# A helical minibinder against NEDD8

An exposed isoleucine lies on the beta sheet of the ubiquitin-like protein NEDD8, with a valine and a histidine on the neighboring strand. The starting minibinder lays its first and third helices across this face. Every structure here is a model, and every effect is a computed estimate of interface quality, not a measurement.

Target sequence: ILVYLKTTLTGKEIEIDIEPTDKVERIKERVEEKEGIPPQQQRLIYSGKQMNDEKTAADYKILGGSVLHLVLALRGGDGLRQ

Starting binder: SLRLEIKNQIKAYREVGEHYVADESKGALERFLKDLERDAFRRALNISEDDDQAVADFGDDLFNRFMDFLAKNLKQ

The predicted pose of the binder on its target:
């Protein structure tokens, strides 16, 4: 299914092809492929809620044509820990 | 600079808020964001920009406060 991701700094909208069974972490990987943004910097928002990496698109009831918002985490947020 | 990073965060929060916040709460959104930004600039004075973890924790706090505001003010 196709969903649209809106980058909040530039207002750019990109198309991402996903499956309902895809985890949010996989969605972030596809965003990286298209935009070069590491997943640890990505905060994905749908229906006014931040999406959890371990949940699936189906868990959030994402459908074809859904719009996601991308907010970047400062310095990668929790992802900085190594 | 951390100041610029804060400004960009608030800009992003404004875009998300304009999309999801109820029309009757748009004034509250702008007030919340103005207050959040002012508080963020004040706190940033005491944060070393070289301390990536401190900056990341600070950023997470701002985001969590915004998401809490958003949840309380969603469109019907």
């Amino acid at each position: 299914i196709l969903v649209y991701l809106k980058t909040t700094l530039t207002g750019k909208e990109i198309e991402i092809d996903i499956e309902p069974t895809d985890k949010v972490e996989r969605i972030k990987e596809r965003v990286e492929e298209k935009e070069g943004i590491p997943p640890q910097q990505q905060r994905l928002i749908y229906s006014g809620k931040q999406m959890n990496d371990e949940k699936t698109a189906a868990d959030y009831k994402i459908l074809g044509g859904s719009v996601l918002h991308l907010v970047l985490a400062l310095r990668g947020g929790d992802g900085l820990r190594q | 600079s951390l100041r610029l990073e804060i400004k960009n965060q608030i800009k992003a929060y404004r875009e998300v808020g304009e999309h999801y916040v109820a029309d009757e709460s748009k004034g509250a959104l702008e007030r919340f964001l103005k207050d959040l930004e002012r508080d963020a600039f004040r706190r940033a004075l005491n944060i070393s920009e070289d301390d990536d973890q401190a900056v990341a924790d600070f950023g997470d706090d701002l985001f969590n406060r915004f998401m809490d505001f958003l949840a309380k003010n969603l469109k019907q």

All substitutions are in the binder, and each candidate is built from, and compared with, the running best.

## The sheet and its flanking loops

Valine 55 to tyrosine, phenylalanine 63 to histidine and methionine 67 to phenylalanine together lower computed binding. Binder Phe63 spans NEDD8's Arg43, Ile45, Gln50 and Val71. Histidine hydrogen-bonds to the polar pair but leaves the hydrophobic pair, probably a poor trade. Binder Phe67 still reaches target Ile45, while Tyr55 loses target Leu74.

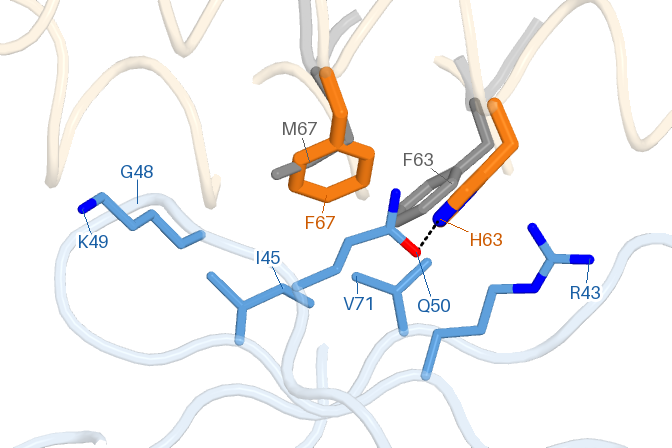
Phenylalanine 63 to histidine and methionine 67 to phenylalanine near target Arg43, Ile45 and Gln50, with old side chains gray, new ones orange and target residues blue. In every panel, a dashed line is a polar contact in that particular model; only those that persist from model to model count as bonds in the text.

With alanine 12 to histidine and methionine 67 to glutamate, the candidate is predicted to bind worse. Binder His12 adds a hydrogen bond to target Thr8. Glu67, however, gives up methionine's contact with target Ile45 and Lys49 for a bond to the Gln50 backbone, and the lost nonpolar cover may outweigh both gains.

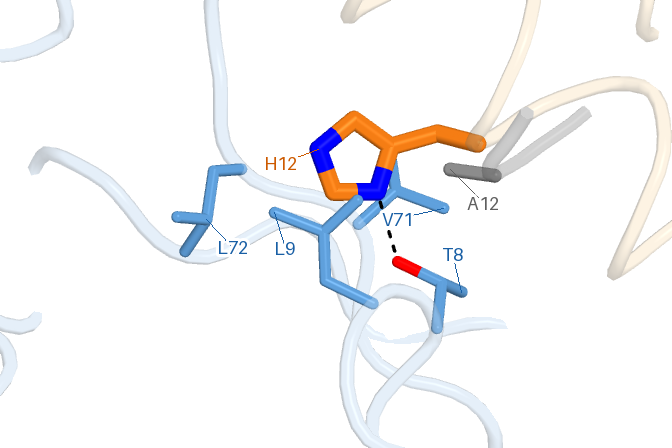
Alanine 12 to histidine beside target Thr8, Leu9 and Val71.

Valine 16 to isoleucine, alanine 56 to valine and glycine 59 to leucine are predicted to weaken binding. Binder Ile16 meets the same target residues as valine, Ile45 and His69. Contacts with target Val71 and Leu74 disappear elsewhere, so the added bulk may hold the helices off the surface.

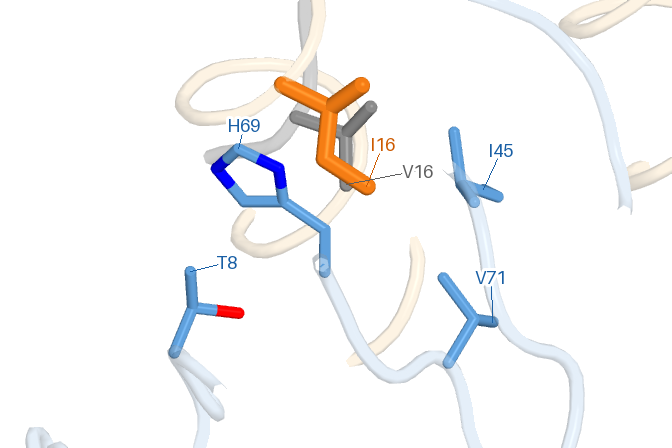
Valine 16 to isoleucine facing target Ile45 and His69.

Computed binding goes down with glutamate 5 to leucine and leucine 70 to glycine. Binder Leu5 stays against target Leu74 but cannot keep the salt bridge to Arg75. Gly70 has no side chain to rest on target Gly48, and glycine also tends to destabilize helices.

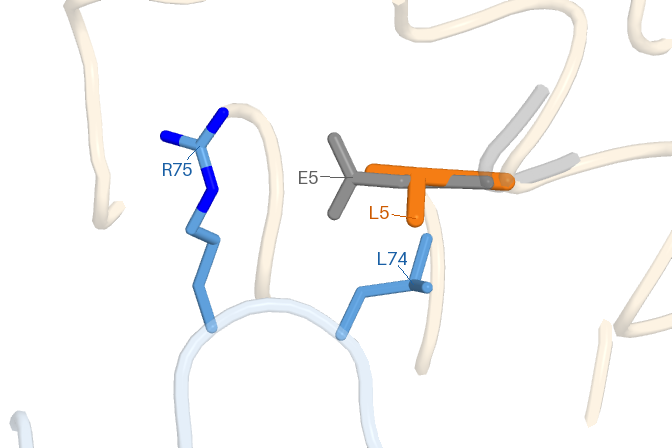
Glutamate 5 to leucine near target Leu74 and Arg75.

Asparagine 8 to leucine and alanine 12 to asparagine leave computed binding about level, and the starting design remains the running best. Binder Asn12 hydrogen-bonds to NEDD8's Thr8 and Leu70 backbone, while binder Leu8 lets go of target Leu9. Gain and loss may cancel.

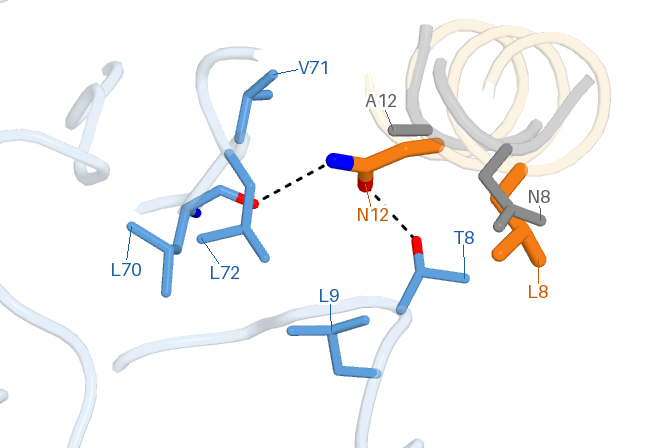
Alanine 12 to asparagine and asparagine 8 to leucine near target Thr8, Leu9 and Leu70.

Alanine 12 to serine and histidine 19 to tyrosine raise computed binding, and both are carried forward. Binder Ser12 offers a hydroxyl to target Thr8 with little added bulk and keeps touching Val71. Tyr19 extends histidine's contact with target His69 to Val67. Either could account for the gain.

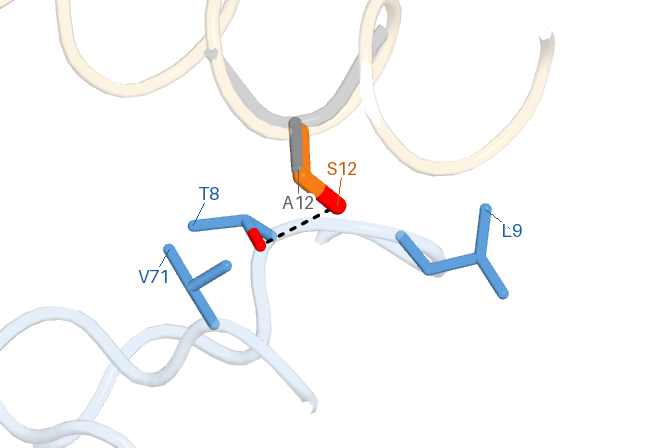
Alanine 12 to serine beside target Thr8 and Val71.

## Arg43, Ile45 and their surroundings

A candidate with glutamate 5 to threonine, glutamate 49 to arginine and phenylalanine 63 to serine is predicted to bind more weakly. Binder Ser63 bonds to target Gln50 but is too short to cover Ile45 and Val71. Target Arg75 also loses its links to binder positions 5, 49 and 52.

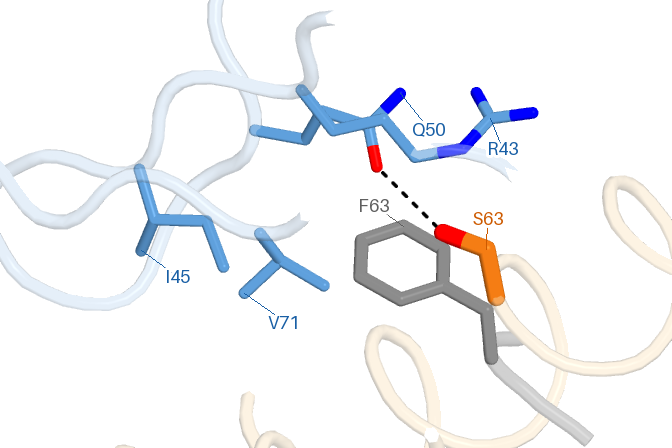
Phenylalanine 63 to serine opposite target Arg43, Ile45, Gln50 and Val71.

Tyrosine 19 to glycine, tyrosine 20 to leucine and phenylalanine 63 to isoleucine send computed binding sharply down. Binder Gly19 makes no lasting contact, Leu20 loses tyrosine's hydrogen bond to the target's Ser47 backbone, and Ile63 reaches only target Arg43. Hydrophobicity alone seems unable to replace the reach of these rings.

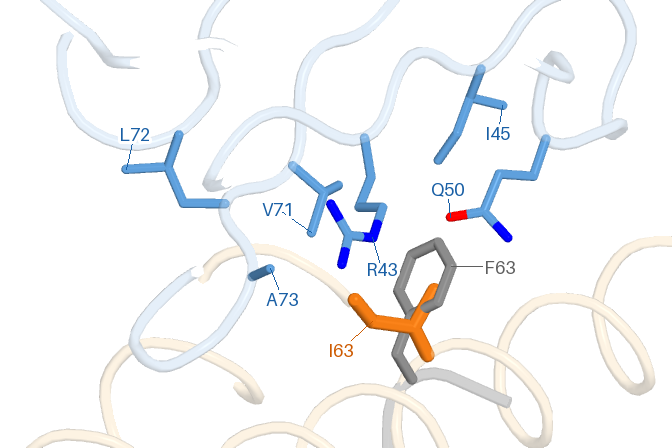
Phenylalanine 63 to isoleucine near target Arg43, Ile45 and Val71.

Valine 16 to leucine, valine 55 to isoleucine and asparagine 64 to aspartate are predicted to tighten binding, giving a new running best. Binder Leu16 keeps target Ile45 and His69 and adds Thr8 and Val71. Leucine branches farther from the backbone than valine or isoleucine, which may let it spread across this patch. Ile55 preserves valine's contacts, and Asp64 gains a salt bridge to target Arg81, so the credit may be shared.

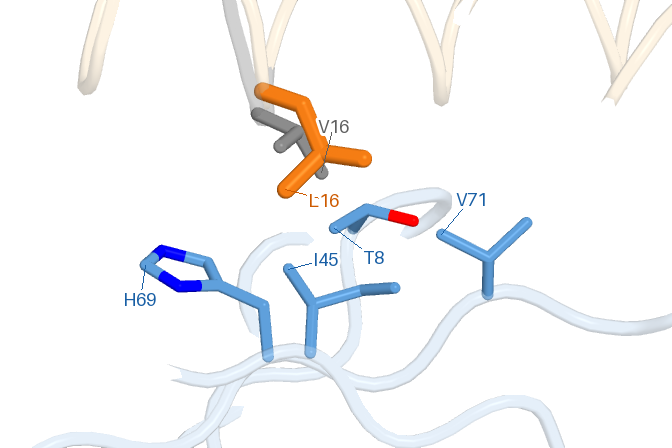
Valine 16 to leucine among target Thr8, Ile45, His69 and Val71.

## The rim and the tail

Computed binding is essentially unchanged by glutamate 15 to alanine and leucine 70 to isoleucine, and neither is kept. Binder Ala15 still touches target Thr8 but drops the salt bridge to Lys6, suggesting that this charge pair is dispensable. Ile70 meets target Gly48 as leucine does.

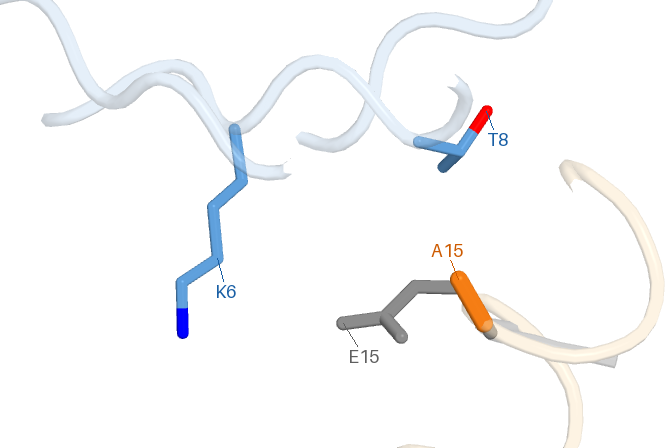
Glutamate 15 to alanine near target Lys6 and Thr8.

Lysine 7 to arginine and aspartate 52 to tyrosine give a candidate predicted to bind worse. Binder position 7 has no persistent target contact either way. Tyr52 forfeits the salt bridge to target Arg75 and only grazes Leu80. That is a plausible cost, although binder Glu49 picks up a bridge to the same arginine.

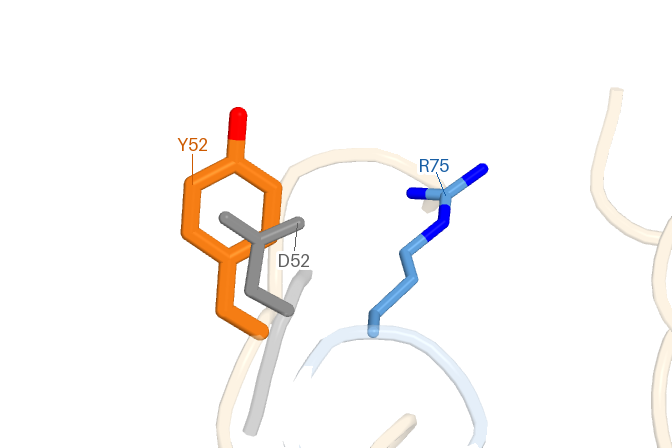
Aspartate 52 to tyrosine near target Arg75.

## The surface from Thr8 to Gly48

With lysine 11 to valine, glutamate 15 to tyrosine and leucine 16 to tyrosine, computed binding falls steeply. The binder shifts on its target: Val11 loses lysine's hold on target Leu9, Tyr15 finds no stable partner, and Tyr16 merely brushes target Val71. The rings may be too large for the original arrangement.

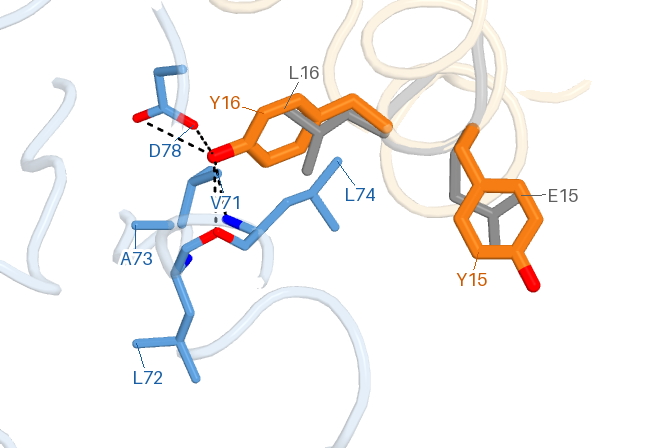
Leucine 16 to tyrosine and glutamate 15 to tyrosine near target Val71 and Leu74, with the old binder laid onto the new pose.

Leucine 16 to phenylalanine, phenylalanine 63 to tyrosine and leucine 70 to isoleucine are predicted to bind far more weakly. Binder Phe16 retains target Ile45 and His69 but misses Thr8 and Val71. Tyr63 bonds to target Gln50 and touches Val71, yet leaves Ile45, and Ile70 scarcely reaches target Gly48. The central fit appears disturbed from both helices.

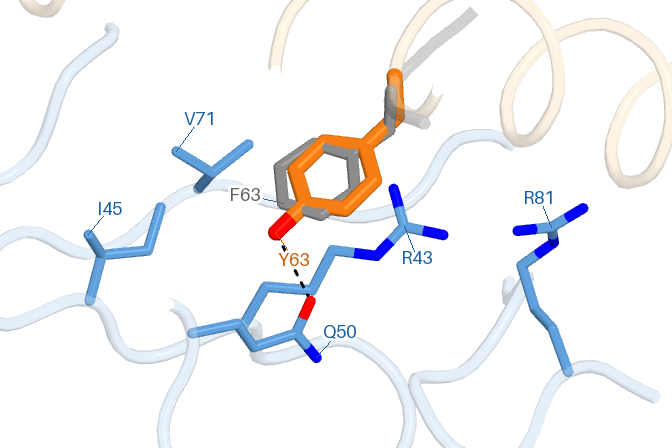
Phenylalanine 63 to tyrosine near target Arg43, Ile45, Gln50 and Val71.

A large drop in computed binding follows serine 12 to leucine and tyrosine 19 to lysine. Binder Leu12 touches NEDD8's Thr8 and Leu9 but cannot make serine's hydrogen bonds to them. Binder Leu16 also loses target Ile45, as though the helix were pushed outward. Lys19 still meets target His69, without a ring's broad face.

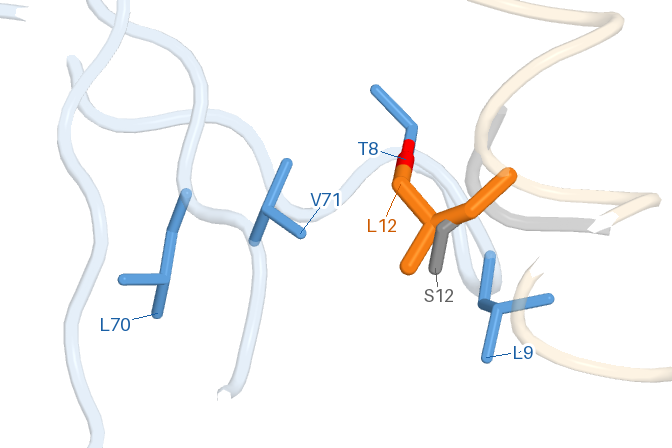
Serine 12 to leucine against target Thr8 and Leu9.

The candidate carrying leucine 2 to phenylalanine, leucine 16 to methionine and tyrosine 20 to histidine is predicted to bind much worse. Binder Met16 loses target Thr8, His20 moves its backbone hydrogen bond from target Ser47 to Gly48, and Phe2 stays clear of the target. Links to target Lys6 and Leu9 also slip, but these modest changes do not fully explain so large a fall.

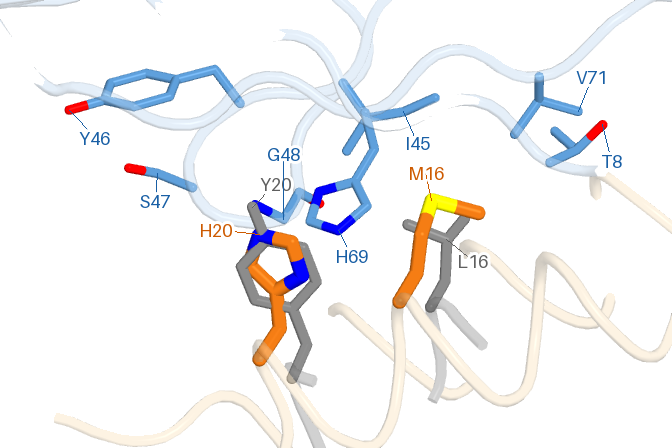
Tyrosine 20 to histidine and leucine 16 to methionine near target Ile45, Ser47, Gly48 and His69.

## Charge at the edge and in the center

Computed binding goes up with glutamate 5 to aspartate, glutamate 15 to alanine and aspartate 51 to asparagine, and all three enter the running best. Binder Asp5 trades a salt bridge with target Arg75 for contact with Leu74. Ala15 keeps target Thr8 and loses Lys6, while position 51 stays off the interface. The contacts offer no clear reason for the gain.

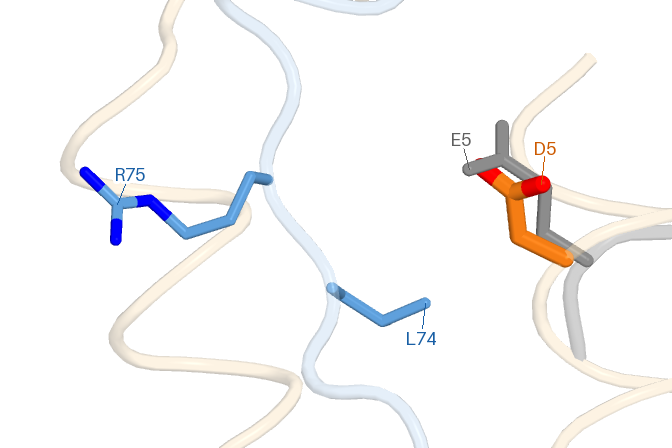
Glutamate 5 to aspartate near target Leu74 and Arg75.

Lysine 11 to isoleucine, leucine 16 to aspartate and phenylalanine 58 to histidine are predicted to bind far worse. The complex cannot be modelled reliably, so new contacts are unknown. A likely cause is Asp16, which would put a charge where leucine covers target Ile45 and Val71.

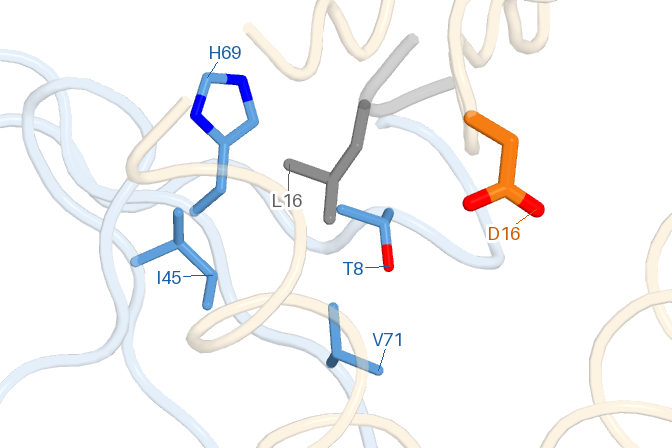
Leucine 16 to aspartate near target Thr8, Ile45, His69 and Val71, with the variant laid onto the earlier design's pose.

## The resulting complex

The best design overall carries Asp5, Ser12, Ala15, Leu16, Tyr19, Asn51, Ile55 and Asp64. It is predicted to bind far better than the start, with a confidently modelled interface.

Final binder: SLRLDIKNQIKSYRALGEYYVADESKGALERFLKDLERDAFRRALNISEDNDQAIADFGDDLFDRFMDFLAKNLKQ

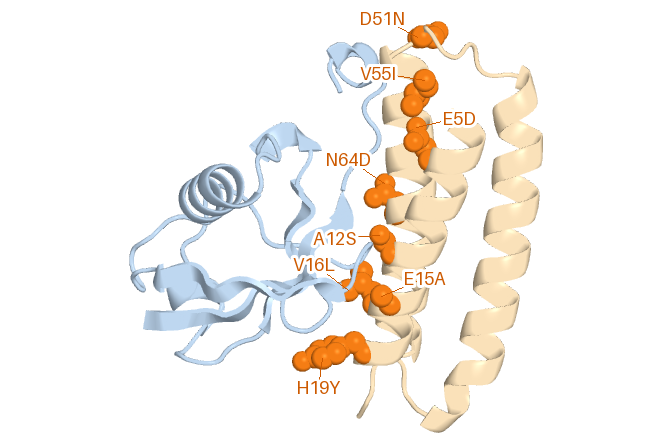
The whole final complex, with NEDD8 pale blue, the binder pale orange and side chains that differ from the start as orange spheres.

## What NEDD8 wants from a binder

Because substitutions come in groups, the preference at any one position is an inference. The predictions favor nonpolar cover over NEDD8's Ile45 and Val71, supplied by binder Leu16 and Phe63, with Met67 alongside. Around that center they favor a small polar residue at binder position 12 for target Thr8, and tyrosines at 19 and 20 for target His69 and the Ser47–Gly48 backbone. The best design also sets binder Lys11 against target Leu9, Ile55 against Leu74, Asp60 against Arg43 and Leu70 against Gly48.

The predictions disfavor rings or charge at binder position 16, a bulky hydrophobe at 12, and swapping Phe63's contact with target Ile45 for hydrogen bonds. Outer salt bridges are less dependable guides: those from binder positions 5 and 15 can go while computed binding rises, whereas both candidates that break the one from Asp52 are predicted to bind worse.